Designing a minibinder for a Flavobacteriales prolyl isomerase

The target is a peptidyl-prolyl cis-trans isomerase from Flavobacteriales, or possibly one domain of it. Its sequence is: MKHIIHYTLRADGPEGEIIEATVPEEPFAFIEGAEEVLDELEAAVSAAEVGARFELLVPFDKAYGPEMEGAFAVLPKEQFVDDEGLDESIMAEGEVVVMRDDEGDEVHGVVIGVTEEEVEVDFNHPLAGIDLHFSVQVMSREAE

The site takes in an exposed strand from V96 to R100, an acidic stretch from D101 to E106, and nonpolar surfaces around M68, A71, V107, F123, P126 and L127. Y7, L9, V37 and Y64 line another part of it.

The binder has 74 residues, forming three helices and a short strand that pairs with the target's. It starts as: RRRRRRRRSLAEQVKKWMKAYRAAKRREEGEEEEEEEEEEFRVIIIDMGKLLKKILGPALKILKEYQKKHLRFR

This is the structural model for those sequences.
Amino acid sequence: MKHIIHYTLRADGPEGEIIEATVPEEPFAFIEGAEEVLDELEAAVSAAEVGARFELLVPFDKAYGPEMEGAFAVLPKEQFVDDEGLDESIMAEGEVVVMRDDEGDEVHGVVIGVTEEEVEVDFNHPLAGIDLHFSVQVMSREAE
Amino acid sequence: RRRRRRRRSLAEQVKKWMKAYRAAKRREEGEEEEEEEEEEFRVIIIDMGKLLKKILGPALKILKEYQKKHLRFR
């Protein structure tokens, strides 16, 4: 089943900061069972009728988890070497970095501080510790 | 700790995060080349080997579990 929805996502509640939103003219489509969206959102959309409008609060343990103190790290700049050597543009505050372990798994982090010799990285997801408020309209469904 | 750090809006941070996530997934899945429209965006993958576990300790497993979740809004 393919679901077509219009939604607004806000932080922590219905009056929270907008994280993302569709416009009705460009709705979002996802396939049920394809792991394309959070489980709680898929379940709520699947249970609703076409044309339904509803609100859903996804607690952070069902979304992107708690903010963890152990997910902050201070690394020497030498760890940030790319194909062309040290690249200071990827060591700027707000930049996303991807780190791979010896098993080939990747984790993403955000640079939150840069000194002369070190970079501090926050590996928490940007939405860690944040409940997700969805305002949803089910626009249509396609049987497939 | 987070009080001492400048934050961009959540929307901006999530956008950057999702761009990096999509770029990493394309490389992992071996999809045909697709030219990204935003040439200034770069995803750099740093091979940390076993050092990553030493740095993050028990948080690494938890991060892997939560960071897999898809946020495919738009």

All structures and binding effects here are predictions, and none is a measurement. Each mutant is made from, and compared with, the best design so far, called the working design. Mutations always refer to the binder.

1. A20P/Q67E alters two helices. Binder A20 rests on target V96, while Q67 touches target V107 and hydrogen-bonds to the backbone at H108 and F123. Is binding predicted to survive intact? No, it weakens. P20 adds contact with target V98 and H108, but E67 loses the F123 bond. Proline may strain the first helix, and glutamate lacks glutamine's hydrogen-bond donor, so either could be responsible.

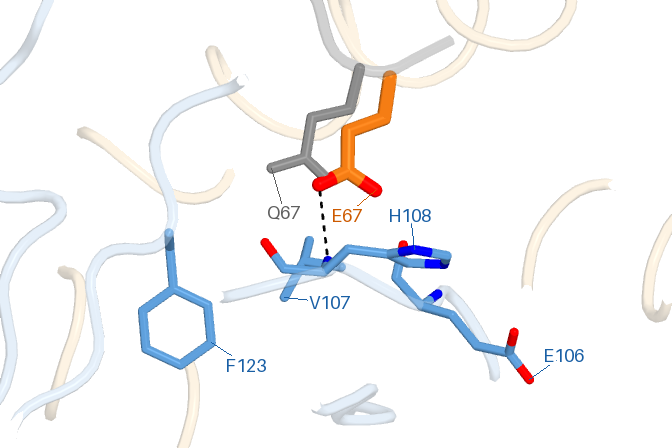
Q67E near target V107, H108 and F123, with the old side chain gray, the new one orange and target residues blue. In every panel, a dashed line is a polar contact in that particular model; some don't hold up in repeat predictions, and the text doesn't count them.

2. In V14I/R42L, the original valine lies against target I19 and L127, and the loop arginine forms a salt bridge with target D87. Would this make the binder better? Probably not; predicted binding looks unchanged. I14 trades I19 for target P126, and L42 finds no lasting partner. The salt bridge appears dispensable.

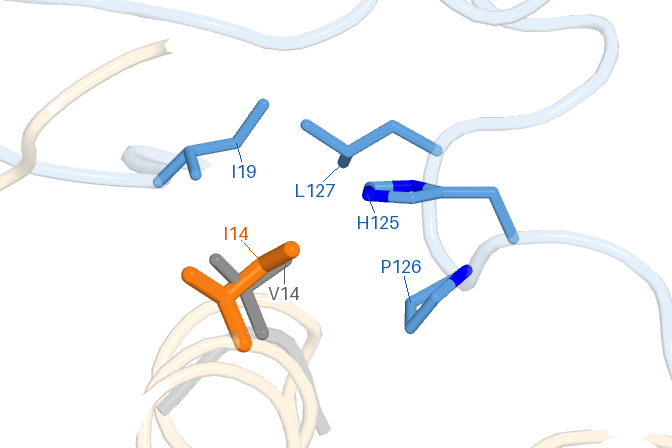
V14I with target I19, P126 and L127.

3. L52G/R72T replaces a second-helix leucine lying against target M99 and D101, and a tail arginine touching target E36. Does it reduce predicted affinity? Yes, affinity seems to decrease. T72 hydrogen-bonds to target Y7 and reaches F28 and V37, but G52 only grazes M99, and binder G49 loses its backbone bond to target R100. Removing the leucine plausibly loosens this region, outweighing any gain in the tail.

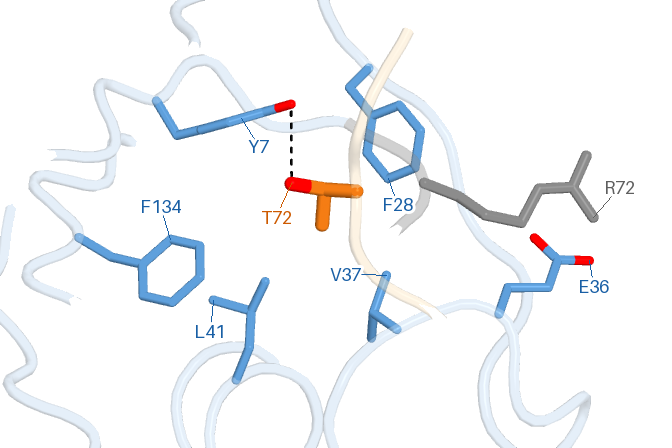
R72T with target Y7, F28, E36 and V37.

4. L10W/I46S changes a first-helix leucine touching target E17, I19, L127 and I130, and a strand isoleucine touching target F80 and M99 while its backbone pairs with V98 and R100. Would this be expected to raise or lower binding? Lower it, and by a lot. W10 meets only target A11 and I130, and S46 loses both the nonpolar contacts and the pairing. Tryptophan may be too bulky and serine too small and polar, though their effects cannot be separated.

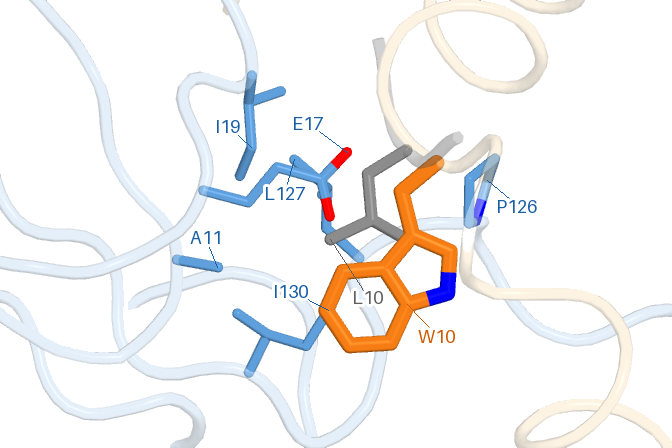
L10W with target A11, I19, L127 and I130.

5. K50Y/L56I falls in the second helix, where the lysine touches target D102 and the leucine meets target A71 and F123. Is the binder predicted to bind better? No, worse. Y50 drifts away from D102, while I56 keeps the leucine's partners. The contacts explain little, though isoleucine's branching near the backbone may suit this helix less well.

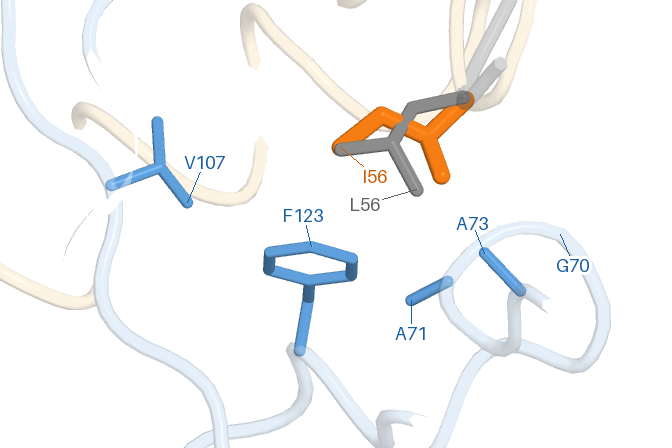
L56I with target A71, V107 and F123.

6. R2W/R42M removes two loop arginines: R2 has no regular partner, and R42 pairs with target D87. Does modelled binding come through intact? Yes, intact. W2 settles against target F72 and I112, and M42 leaves the interface. The new aromatic contact brings no net gain, perhaps because the chain's end is mobile.

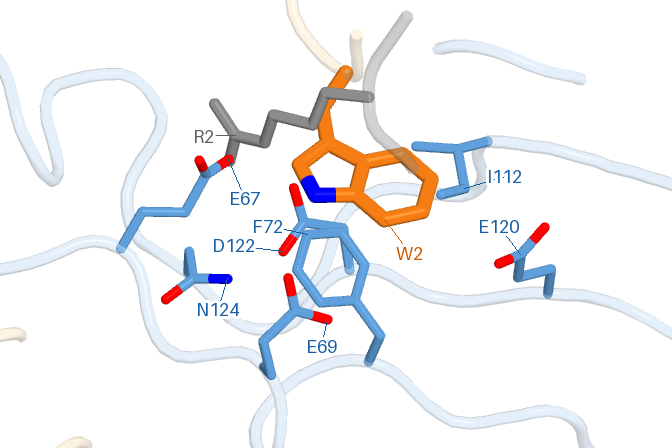
R2W with target F72 and I112.

7. R6A/L63I changes an unengaged arginine and a third-helix leucine nestled among target M68, A71 and F123. Would that improve the binder? Probably not; predicted binding looks the same. A6 stays unengaged, and I63 keeps A71 and F123 while trading M68 for V107. A similarly sized hydrocarbon side chain apparently serves this patch just as well.

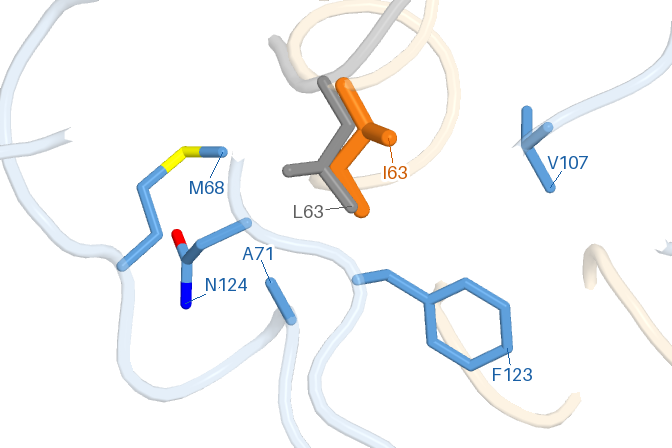
L63I with target M68, A71, V107 and F123.

8. In R1N/K64E, the terminal arginine only brushes the target, whereas the third-helix lysine forms salt bridges with target D101, E103 and D105. Does computed affinity fall? Yes, it seems to. Neither new residue holds a contact. The likelier cause is E64, which brings negative charge to an acidic patch that the lysine complemented.

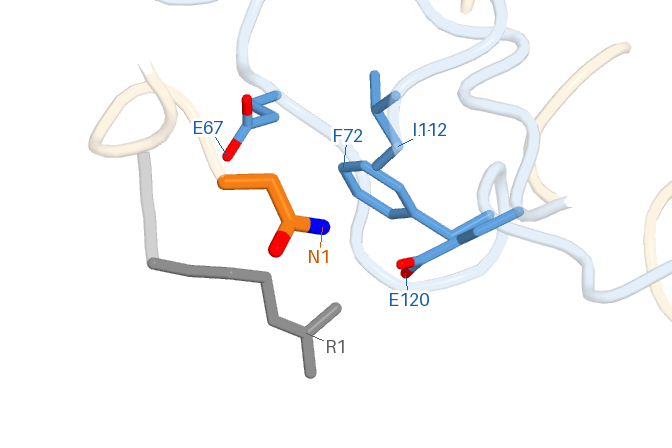
R1N with target E67, F72, I112 and E120, the old binder laid onto the new pose.

9. A20S/H70P replaces the alanine resting on target V96 and a tail histidine whose backbone bonds to target Y64. Should we expect binding to rise or fall? Neither; it would likely stay unchanged. S20 keeps V96 and hydrogen-bonds to target H108. P70 keeps the Y64 bond and adds target E35, E36 and V37. Both seem to fit, yet the extra contacts yield no advantage.

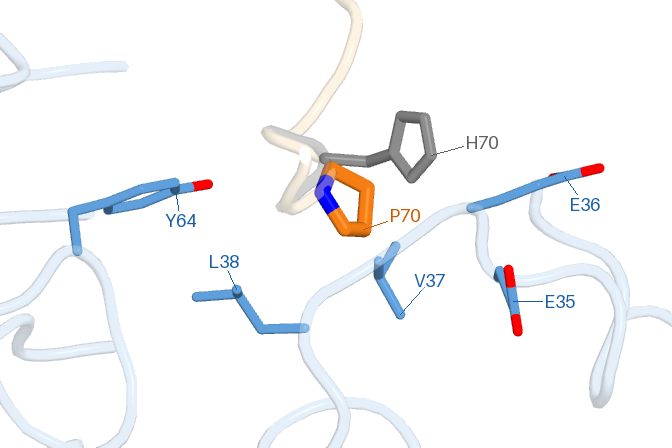
H70P with target E35, E36, V37 and Y64.

10. A11E/K50H alters a first-helix alanine touching target I19 and the lysine beside target D102. Is predicted binding better? No, about the same. E11 still touches I19, and H50 hydrogen-bonds to D102. Both positions probably lie near enough to solvent to accept other polar side chains.

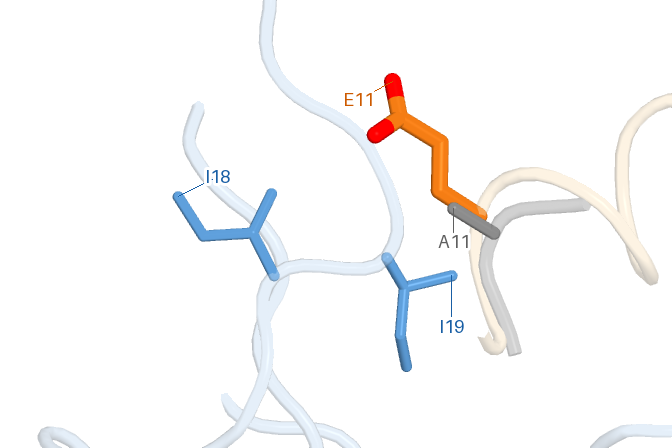
A11E with target I18 and I19.

11. A20K/L63H changes the alanine against target V96 and the leucine among target M68, A71 and F123. Is binding expected to survive intact? No, it weakens sharply. K20 stays on V96 and bonds to its backbone, but H63 abandons the nonpolar patch for target N124. That lost packing is a likely cause, although the long lysine may also crowd its surroundings.

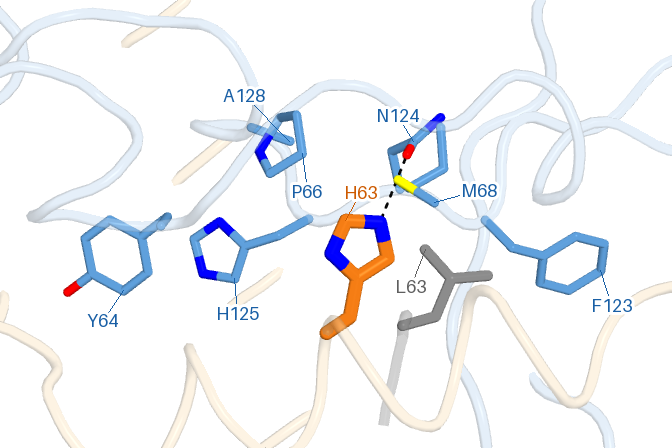
L63H with target M68, F123 and N124.

12. K50Y/L71W replaces the lysine next to target D102 and a tail leucine with no lasting contact. Would this make a better binder? Probably not; it looks unchanged in the prediction. Y50 stays against D102, while W71 nestles among target Y7, L9, L38, L41, Y64 and F134 and hydrogen-bonds to E20. These contacts do not explain the flat result. The tolerance of Y50 here casts some suspicion on L56I in mutant 5.

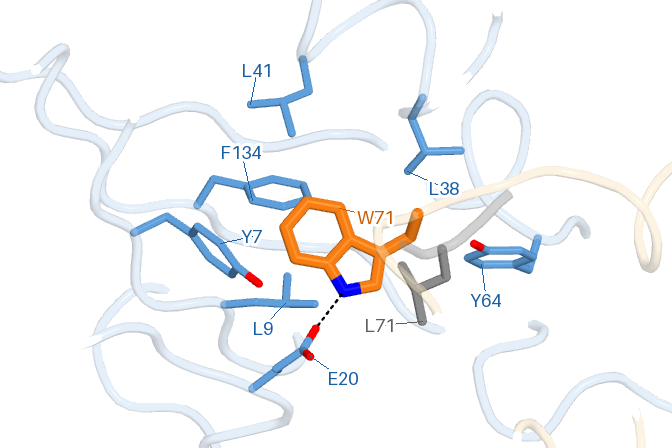
L71W with target Y7, L9, E20, L38, L41, Y64 and F134.

13. R1Y/R5N edits the opening loop, where R1 skims target E69, F72 and E120 and R5 has no regular partner. Does it reduce predicted affinity? No, affinity seems steady. Y1 only brushes target E67, P126 and A128, and N5 stays free. Neither arginine appears to contribute much.

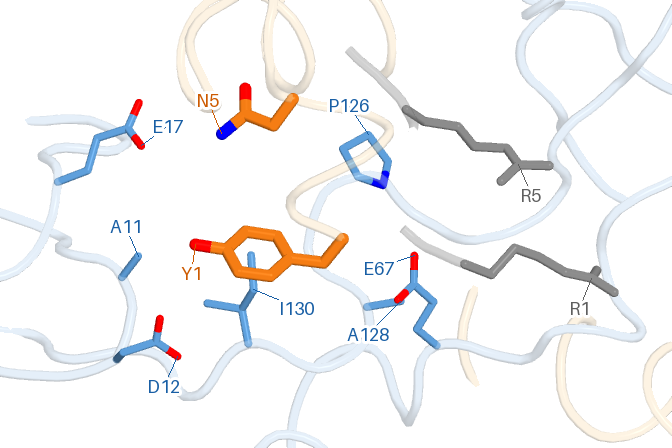
R1Y/R5N with target E67, P126 and A128, the old binder laid onto the new pose.

14. L63R/L71I changes the leucine among target M68, A71 and F123, along with the unengaged tail leucine. Would it be expected to raise or lower binding? Lower it steeply, most likely. I71 gains target L38 and Y64, while R63 gives up the nonpolar contacts for bonds to the target backbone at H108 and F123. With isoleucine tolerated and histidine also accompanying a large drop, position 63 appears to need a hydrophobic side chain.

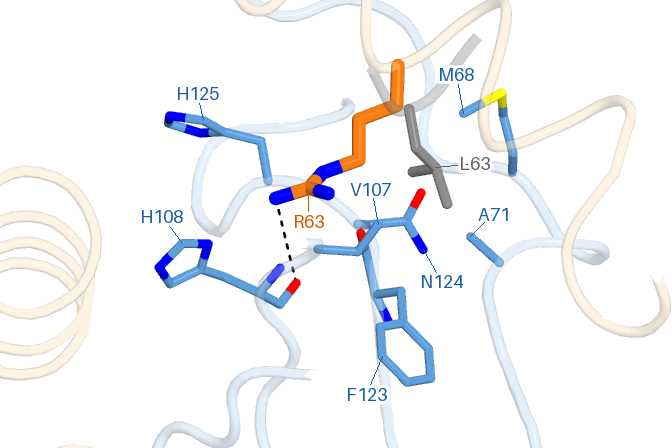
L63R with target M68, A71, H108 and F123.

15. R5Y/R72P replaces an unengaged arginine near one end and the arginine touching target E36 near the other. Is the binder predicted to bind better? Yes, better. Y5 lies against target V110, I112 and P126. P72 makes a backbone bond to target Y7 and sits among Y7, F28, V37, L41 and F134. Both rings cover nonpolar surface, and proline may also stiffen the tail, so the credit cannot be divided. This mutant becomes the working design.

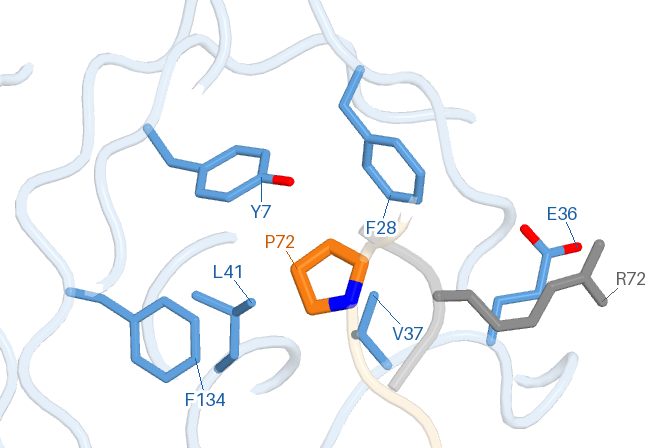
R72P with target Y7, F28, V37, L41 and F134.

16. R42H/A59N changes an arginine that has no firm contact in the new working design and a third-helix alanine touching target M68. Does predicted binding remain intact? Yes, it holds level. H42 hovers near target D87, S89 and I90, and N59 keeps M68. Both positions seem peripheral enough to accept these polar residues.

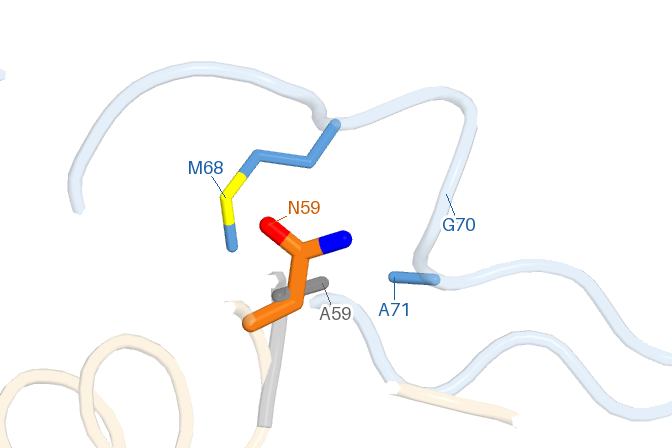
A59N with target M68, G70 and A71.

17. In K16R/H70P, the first-helix lysine touches target G94 and V96 and forms a salt bridge with E95. The histidine now touches target E35 and E36 and pairs with the L38 backbone. Would this make the binder better? Probably, yes: predicted binding improves. R16 keeps E95 and V96, while P70 adds target V37 and trades the L38 bond for one to Y64. Since H70P brought no gain alongside A20S, the benefit may come from R16 or from P70 shaping the tail together with P72. Both mutations join the working design.

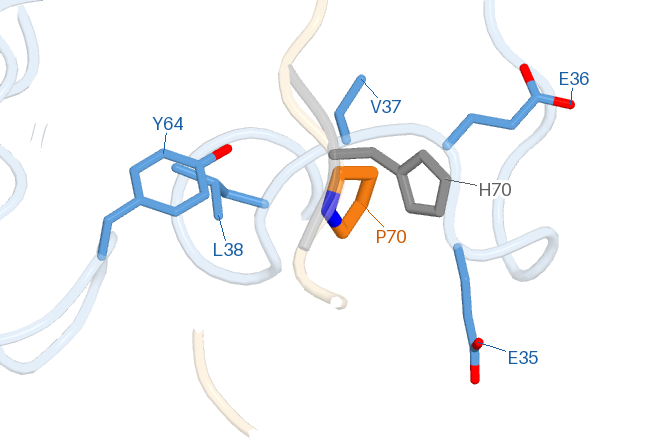
H70P with target E35, E36, V37, L38 and Y64.

18. R7E/L52F replaces an arginine touching target E93 and the leucine against target M99, D101 and V107. Does it reduce computed affinity? Yes, affinity seems to decrease. F52 keeps those partners and adds target F123, but E7 sits close to the like-charged E93, and binder R6 and R8 lose their salt bridges to target E93 and E95. Repulsion is a plausible cause, though the larger ring may also fit poorly.

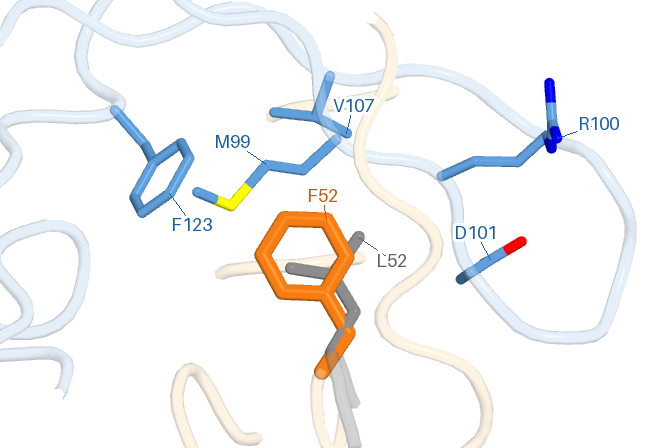
L52F with target M99, D101, V107 and F123.

The best design overall is mutant 17, which carries R5Y/K16R/H70P/R72P and is predicted to bind better than the start, with a confidently modelled interface. Its sequence is: RRRRYRRRSLAEQVKRWMKAYRAAKRREEGEEEEEEEEEEFRVIIIDMGKLLKKILGPALKILKEYQKKPLPFR

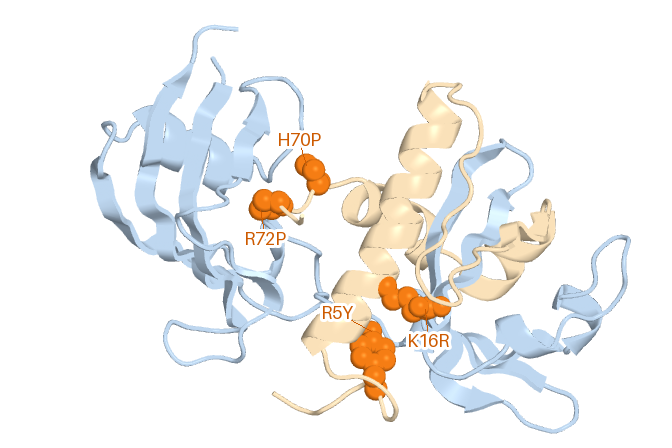
The final complex, with the target pale blue, the binder pale orange and side chains that differ from the start as orange spheres.

What does this target want from a binder? Although every mutant changed two positions at once, the predictions favor a strand paired with target V98 to R100, with nonpolar binder I46 against target F80 and M99. They favor medium-sized hydrophobic side chains at binder positions 10, 52, 56 and 63, with leucine the safest choice and isoleucine acceptable at 63. A small residue suits position 20, and glutamine at 67 supplies bonds to the target backbone. Binder W17 and Y66 also make broad contacts but were never varied.

Around this core, the predictions favor positive charge at binder positions 64 and 16 and around 6 to 8, facing the target's acidic patches. The improved designs add tyrosine at 5 and proline at 72 over nonpolar surface, followed by arginine at 16 with proline at 70. Positions 1, 2, 11, 42, 50 and 59 appear more forgiving.

The changes to avoid, on these predictions, are polar residues at binder position 63, acids at 7 or 64, proline or lysine at 20, tryptophan at 10, and shrinking the side chains at 46 or 52. Extra contacts alone are no assurance of better predicted binding.